Tuning a nanobody against a Savagea SLAP domain protein

The target is a SLAP domain-containing protein from Savagea, possibly just one domain of it. Its site combines helical surface with neighboring strands and loops.

Target sequence: MQIQFHPTWERQLSKSDLDIWKQTYETSTSKTNERFSPILPVRKKDGGIAVHTFIQNASDHILRIEAPKMNYETNNTLIATAQFPYTLEIPANSVMPWTFVFSKTMLRNDEHLHGQLHWTNC

Starting nanobody: QVQLVETGGGLVQAGGSLRLSCATSGFTIDTYLLGWYRQAPGKERELVASIFILNVTKYADSVKGRFTISRDNAKNTISLEMNSLKPDDTAVYYCNIKDLFILKLNNWGQGTQVTVSS

Here is the predicted structure of the unmutated complex.
Amino acid sequence: MQIQFHPTWERQLSKSDLDIWKQTYETSTSKTNERFSPILPVRKKDGGIAVHTFIQNASDHILRIEAPKMNYETNNTLIATAQFPYTLEIPANSVMPWTFVFSKTMLRNDEHLHGQLHWTNC
Amino acid sequence: QVQLVETGGGLVQAGGSLRLSCATSGFTIDTYLLGWYRQAPGKERELVASIFILNVTKYADSVKGRFTISRDNAKNTISLEMNSLKPDDTAVYYCNIKDLFILKLNNWGQGTQVTVSS
């Protein structure tokens, strides 16, 4: 699978930064068919959570994620939920780095930082 | 508000070793691109080593096998172990933190001098 970037990221990242992303993906020893992996959460200053990940598309078709409802949860606890107003298109056999930003108002539990992403409602 | 402080520089004989440290404050370092750069007099600043998510590292060809970058997320520190030092390694060394996800953070330390005598 190849790493691909959202057009906004391609406009803002230098060639060197894009190469660092490519090297990071290519040298990873753990590749899975999970849709969202790895999960790299950061607590924001305002109390929200930014969840950095790779969106993985191992299929032979474009993956279209339209206005996704994203749940961020750990085991039996929902940490955050939101519907995002954008569309993401991940080419066939590709991965795309992305960040799901959950504002403080999107949190359902503020005791946990680490969880998993699930895409619902398409 | 974000501060980077380098320590560990100094004068060393060729073939010697030094360990540079960069203390960070005001944020966690887990998901940033962390780097050491150097600048010799009259030359442009160059990348020496970087470490990113999943512990993926990059080294300048001139330091491969001699230098090792590492991070300690619990202590918020970035380190550069420098072995088999050469006079050509003489420079001011800077640590750098950059956000490759949202491109809003790109911060530098003030630098620490490394001098390698022959």
């Amino acid at each position: 699978m190849q790493i691909q970037f959202h057009p906004t990221w391609e406009r803002q990242l230098s060639k060197s930064d894009l190469d660092i992303w490519k090297q990071t993906y290519e040298t990873s020893t753990s590749k899975t068919n999970e849709r969202f992996s790895p999960i790299l959460p950061v607590r924001k200053k305002d109390g929200g959570i930014a969840v950095h990940t790779f969106i993985q598309n191992a299929s032979d078709h474009i993956l279209r994620i339209e206005a996704p409802k994203m749940n961020y949860e750990t085991n039996n606890t929902l940490i955050a939920t939101a519907q995002f107003p954008y569309t993401l298109e991940i080419p066939a056999n590709s991965v795309m780095p992305w960040t799901f930003v959950f504002s403080k108002t999107m949190l359902r539990n503020d005791e946990h930082l680490h969880g998993q992403l699930h895409w619902t409602n398409c | 508000q974000v501060q980077l402080v380098e320590t560990g520089g100094g004068l060393v004989q060729a073939g010697g070793s030094l360990r540079l440290s960069c203390a960070t404050s005001g944020f966690t370092i887990d998901t940033y691109l962390l780097g050491w750069y150097r600048q010799a007099p009259g030359k442009e600043r160059e990348l020496v080593a970087s470490i990113f998510i999943l512990n993926v590292t990059k080294y300048a060809d001139s330091v491969k096998g001699r230098f090792t970058i590492s991070r300690d997320n619990a202590k918020n520190t970035i380190s550069l172990e420098m072995n088999s030092l050469k006079p050509d390694d003489t420079a001011v060394y800077y640590c750098n933190i950059k956000d490759l996800f949202i491109l809003k953070l790109n911060n530098w330390g003030q630098g620490t001098q490394v001098t390698v005598s022959s």

Each chain is numbered sequentially, with no antibody scheme. The target's helices contribute W9, D17, I20, W21 and T24, and its strands L40, V42, H52 and T99. All structures and binding outcomes here are computed predictions, not measurements. Each trial makes replacements in the nanobody and is compared with the running best, initially the starting design.

1. T31→Q/L33→I alters CDR1, where T31 rests against target V42 and H52, and L33 against target I20. The calculation strongly disfavors the pair and finds no reliable pose. A longer polar side chain or a branch near the backbone may fit poorly here.

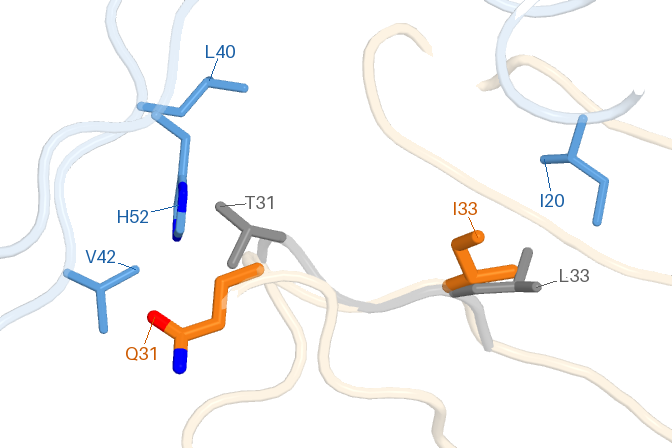
T31→Q/L33→I overlaid on the earlier pose near target I20, V42 and H52, with old side chains gray, new ones orange and target residues blue. Here and below, any dashes link polar atoms that lie close in one sampled model; the text goes by what most predictions agree on, which may be fewer bonds.

2. T57→W/L100→G changes a CDR2 threonine that grazes target Q23 and a CDR3 leucine that lies against target D17, I20 and W21, with a backbone hydrogen bond to W21. This is heavily disfavored, leaving the pose uncertain. Glycine removes the side chain and loosens the loop, a plausible cause, though tryptophan may contribute.

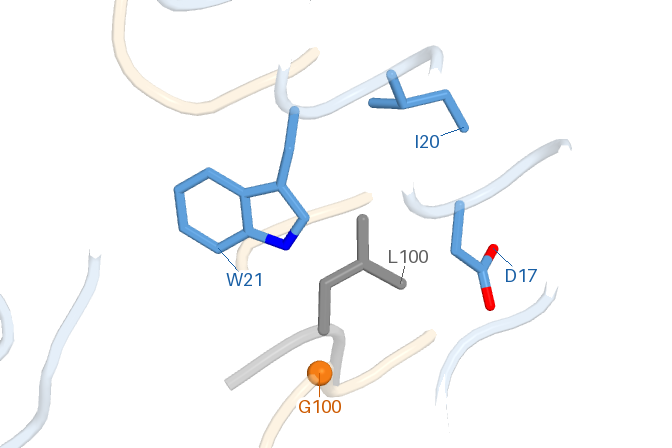
L100→G overlaid on the earlier pose, with target D17, I20 and W21.

3. T31→A/V56→I shrinks the residue on target V42 and H52 and enlarges the CDR2 residue on target T24. The calculation disfavors it. A31 only brushes its partners, while I56 reaches target Q23, T24 and T27. The nanobody shifts and its I53 leaves target W21, losses that apparently outweigh the added reach.

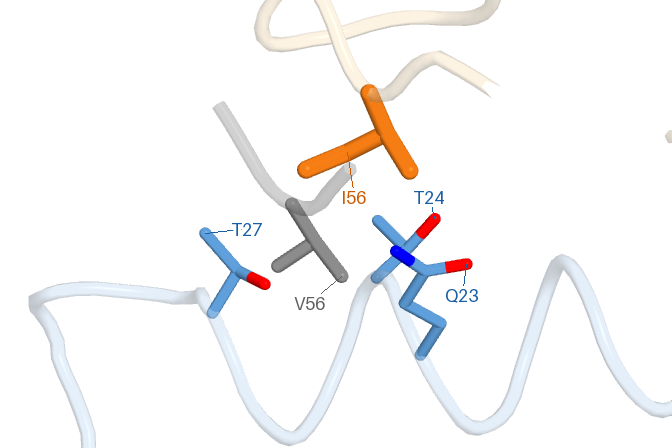
V56→I beside target Q23, T24 and T27.

4. F52→L/L103→Y replaces the CDR2 ring covering target I20, W21 and T24, and the CDR3 leucine touching target Q12 and L13. The variant is strongly disfavored, with no dependable pose. Leucine may cover the helix less fully than a flat ring, but tyrosine's share is unknown.

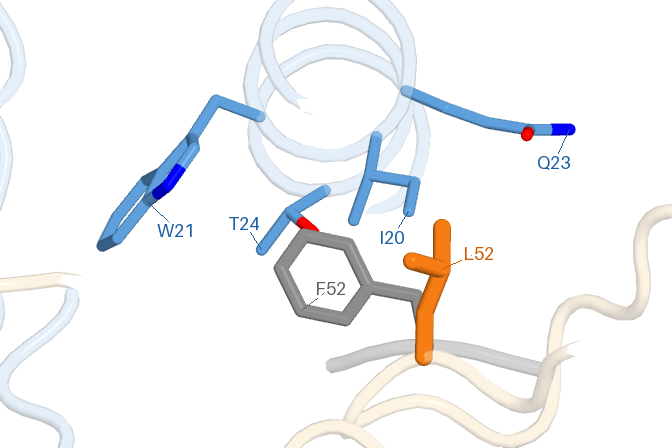
F52→L with target I20, W21 and T24.

5. F52→Y/L100→R adds a hydroxyl and a charge to two residues that both meet target I20 and W21. The calculation disfavors this by a wide margin and cannot settle on a complex. Although arginine could in principle pair with target D17, burying polar groups on this patch is probably costly.

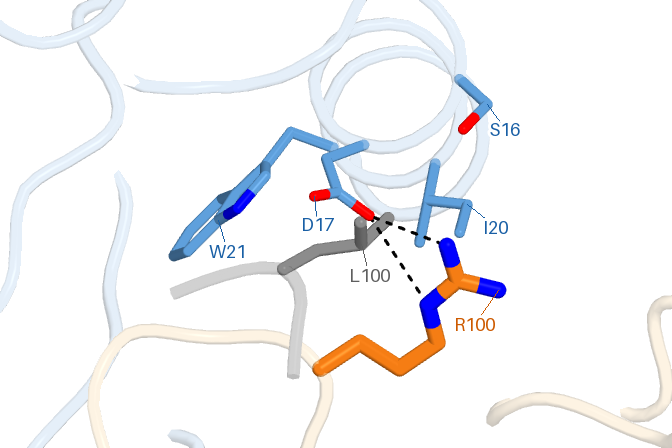
L100→R near target D17, I20 and W21.

6. F52→L/V56→I combines two replacements seen before, at positions that share target T24. It is sharply disfavored and has no trustworthy pose. Since I56 was compatible with a pose in trial 3, suspicion falls on losing the F52 ring.

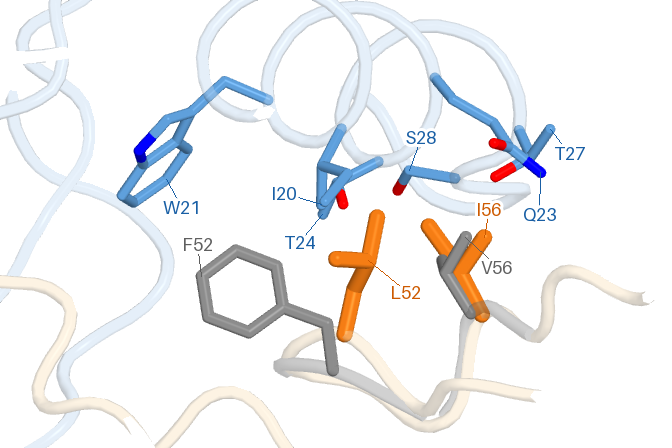
F52→L/V56→I overlaid on the earlier pose, with target I20, W21, T24 and T27.

7. T57→K/I102→L changes the light contact with target Q23 and a CDR3 residue that has no consistent partner. The calculation favors the pair, which becomes the running best. K57 forms a backbone hydrogen bond to target Q23, L102 settles against target H52 and T99, and nanobody F101 gains a backbone hydrogen bond to target W9. Moving the branch farther from the backbone may let residue 102 reach the strands, though neither replacement is tested alone.

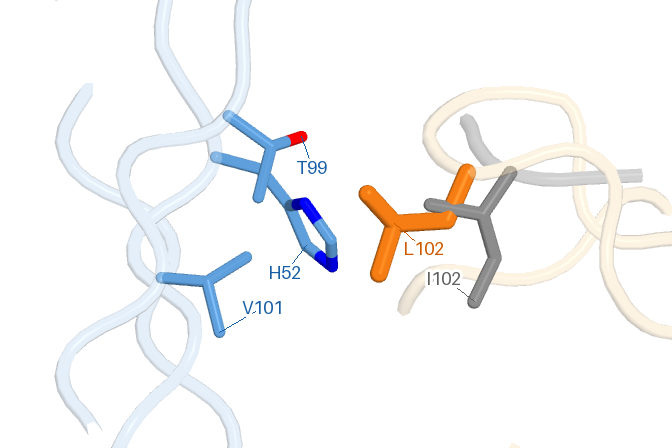
I102→L with target H52, T99 and V101.

8. F52→H/F101→W swaps the ring on target I20, W21 and T24, and the CDR3 ring on target W21 and H52, whose backbone bonds to target W9. The result is strongly disfavored, without a credible pose. Aromatic character alone seems insufficient: histidine is more polar, and tryptophan may be too bulky.

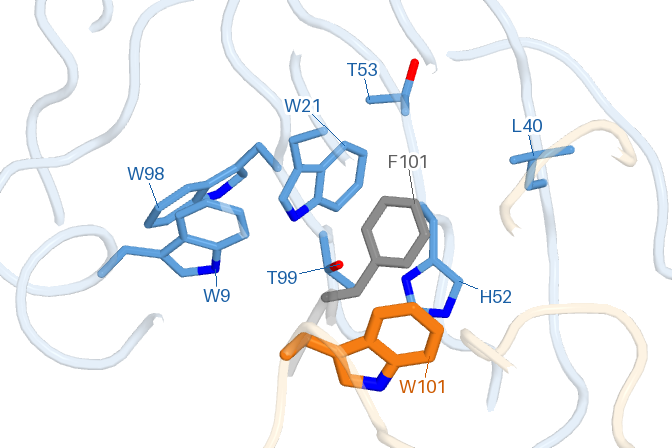
F101→W overlaid on the earlier pose, among target W9, W21 and H52.

9. F52→Y/L100→F enlarges two residues bordering target W21, with L100 also touching target D17. The calculation heavily disfavors them, and no clear pose emerges. Neither adds charge, so crowding or an unsatisfied hydroxyl could be responsible.

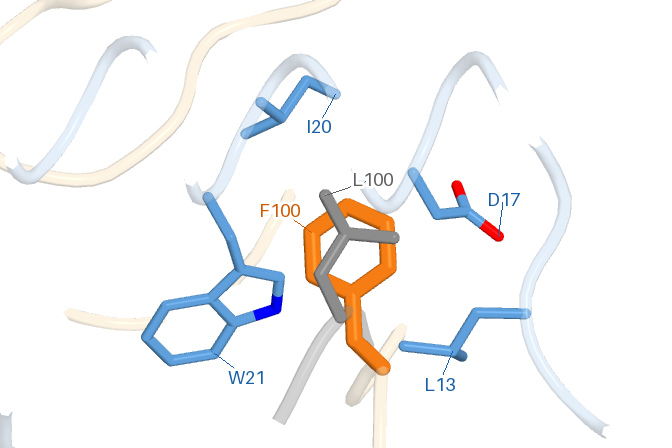
L100→F beside target D17, I20 and W21.

10. I53→K/F101→I changes the CDR2 residue on target T24 and L40, and the ring on target W21 and H52. It is disfavored by a large margin, with placement unresolved. Lysine brings charge toward a nonpolar surface and isoleucine gives up ring packing; either could account for this.

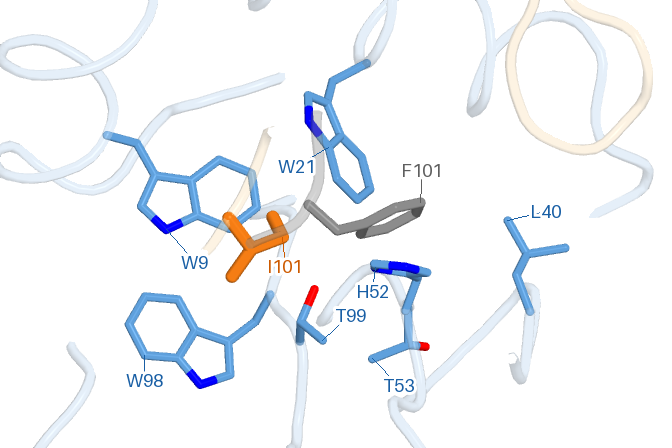
F101→I among target W9, W21 and H52.

11. V56→Q/F101→K puts polar side chains where valine meets target Q23 and T24 and phenylalanine meets target W21 and H52. The calculation strongly disfavors it and offers no firm pose. Lysine is probably a poor partner for those surrounding rings, although glutamine is not cleared.

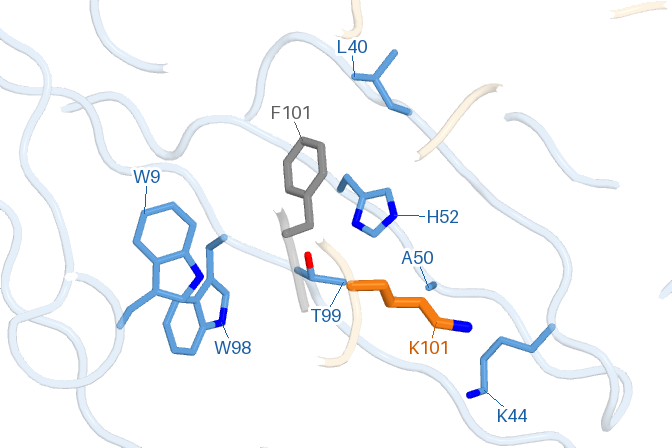
F101→K overlaid on the earlier pose, with target W9, L40 and H52.

12. F101→L/L102→W exchanges aromatic and aliphatic character between neighbors, the first on target W21 and H52, the second on target H52 and T99. This is sharply disfavored. In a shifted pose, L101 touches target W9, W21 and T99, while W102 merely skims target V101. Nanobody T31 loses target H52, L103 loses target Q12, and L100 loses its hydrogen bond. Redistributing the bulk seems to unseat the loop.

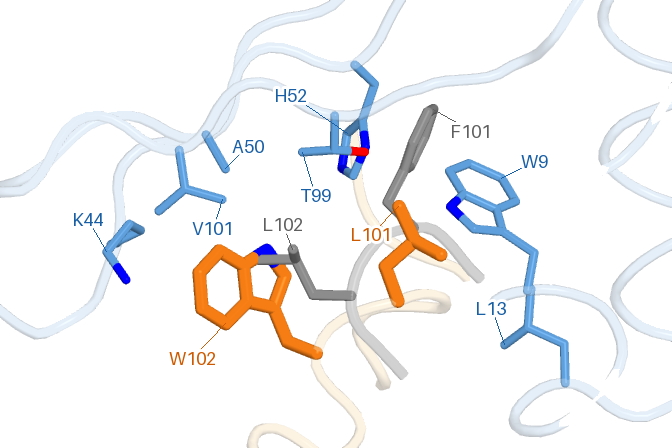
F101→L/L102→W with target W9, H52, T99 and V101.

13. I53→L/L54→F reshapes CDR2, where I53 contacts target T24 and L40, and L54 now contacts target S28. Favored by the calculation, this becomes the running best. L53 keeps the same partners, the new ring spans target T24, S28 and P38, and nanobody L103 picks up target W9. Broader coverage, including ring packing against proline, may explain the gain, but the replacements share the credit.

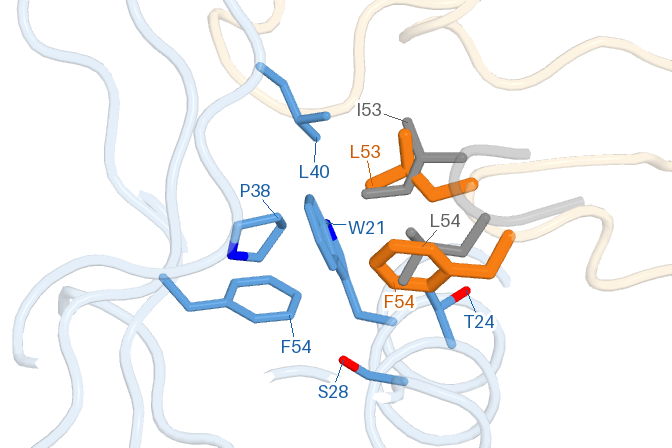
I53→L/L54→F with target T24, S28, P38 and L40.

14. L33→V/L53→V shortens the leucine on target I20 and the one on target T24 and L40. The calculation disfavors this severely, yielding no reliable complex. Valine is still hydrophobic but may be too short to fill these spaces.

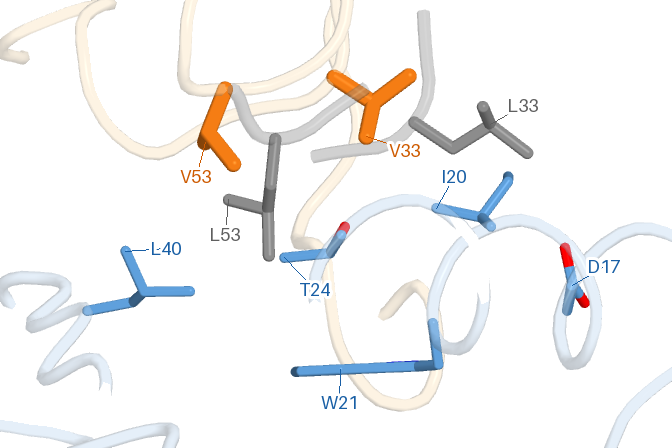
L33→V/L53→V with target I20, T24 and L40.

15. T31→V/L100→R removes a hydroxyl near target V42 and H52 and charges the position on target D17 and W21. Strongly disfavored, the variant has no convincing pose. Valine closely matches threonine's shape, so arginine, also present in trial 5, is the likelier cause.

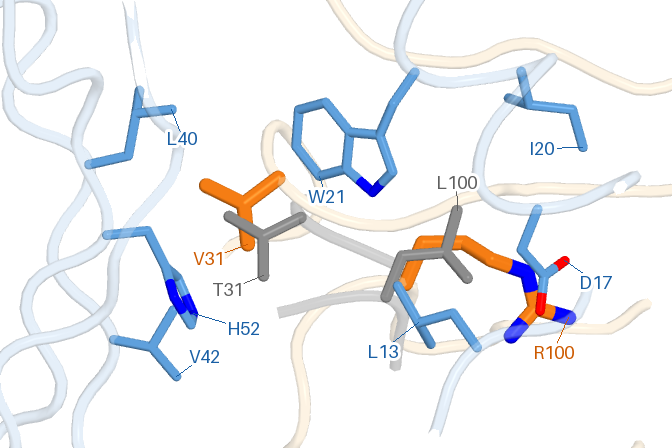
T31→V/L100→R with target D17, W21, V42 and H52.

16. K57→T/L103→F restores threonine where lysine no longer holds a stable contact, and replaces the leucine on target W9, Q12 and L13. The calculation favors it, making it the running best. T57 grazes target Q23 and F103 retains all three partners. Nanobody L102 gains target V101, while F101 loses its hydrogen bond to target W9. A ring may suit the tryptophan surface, but the contacts do not clearly explain the gain.

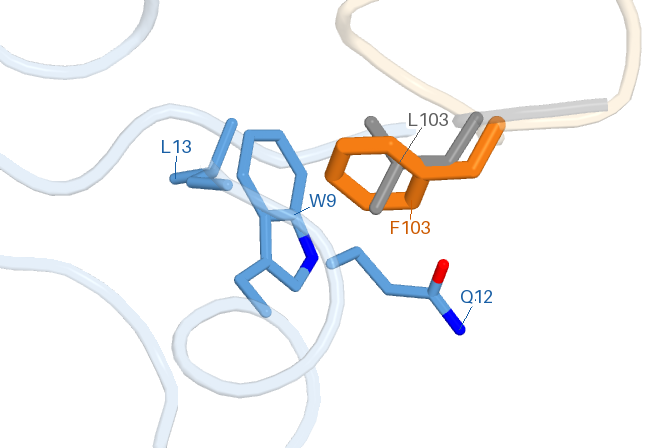
L103→F with target W9, Q12 and L13.

The best design overall carries I53→L/L54→F/I102→L/L103→F. The calculation strongly favors it over the start and models its interface with confidence.

Final nanobody: QVQLVETGGGLVQAGGSLRLSCATSGFTIDTYLLGWYRQAPGKERELVASIFLFNVTKYADSVKGRFTISRDNAKNTISLEMNSLKPDDTAVYYCNIKDLFLFKLNNWGQGTQVTVSS

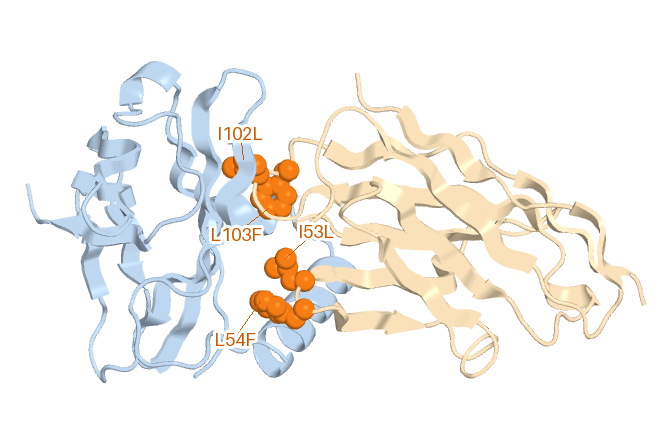
The final complex, with the target pale blue, the nanobody pale orange and the changed side chains as orange spheres.

For this target, the predictions favor a closely fitted hydrophobic core around its W21: nanobody F52, L100 and F101. Every variant altering one of these is strongly disfavored, although always alongside a second replacement. Nanobody T31 and L33 are also best kept, as is K98, which is never varied and forms a salt bridge with target D17.

Predicted gains come from nonpolar residues around that core. In CDR2, L53 lies on target W21, T24 and L40, and the ring at 54 reaches target P38 and the target's own F54, while V56 covers target Q23, T24 and T27. In CDR3, L102 meets target T99 and V101, and F103 covers target W9, Q12 and L13. Position 57 appears to accept either threonine or lysine. The predictions argue against adding polarity or charge to the core, resizing its side chains, or shortening the leucines at 33 and 53 together.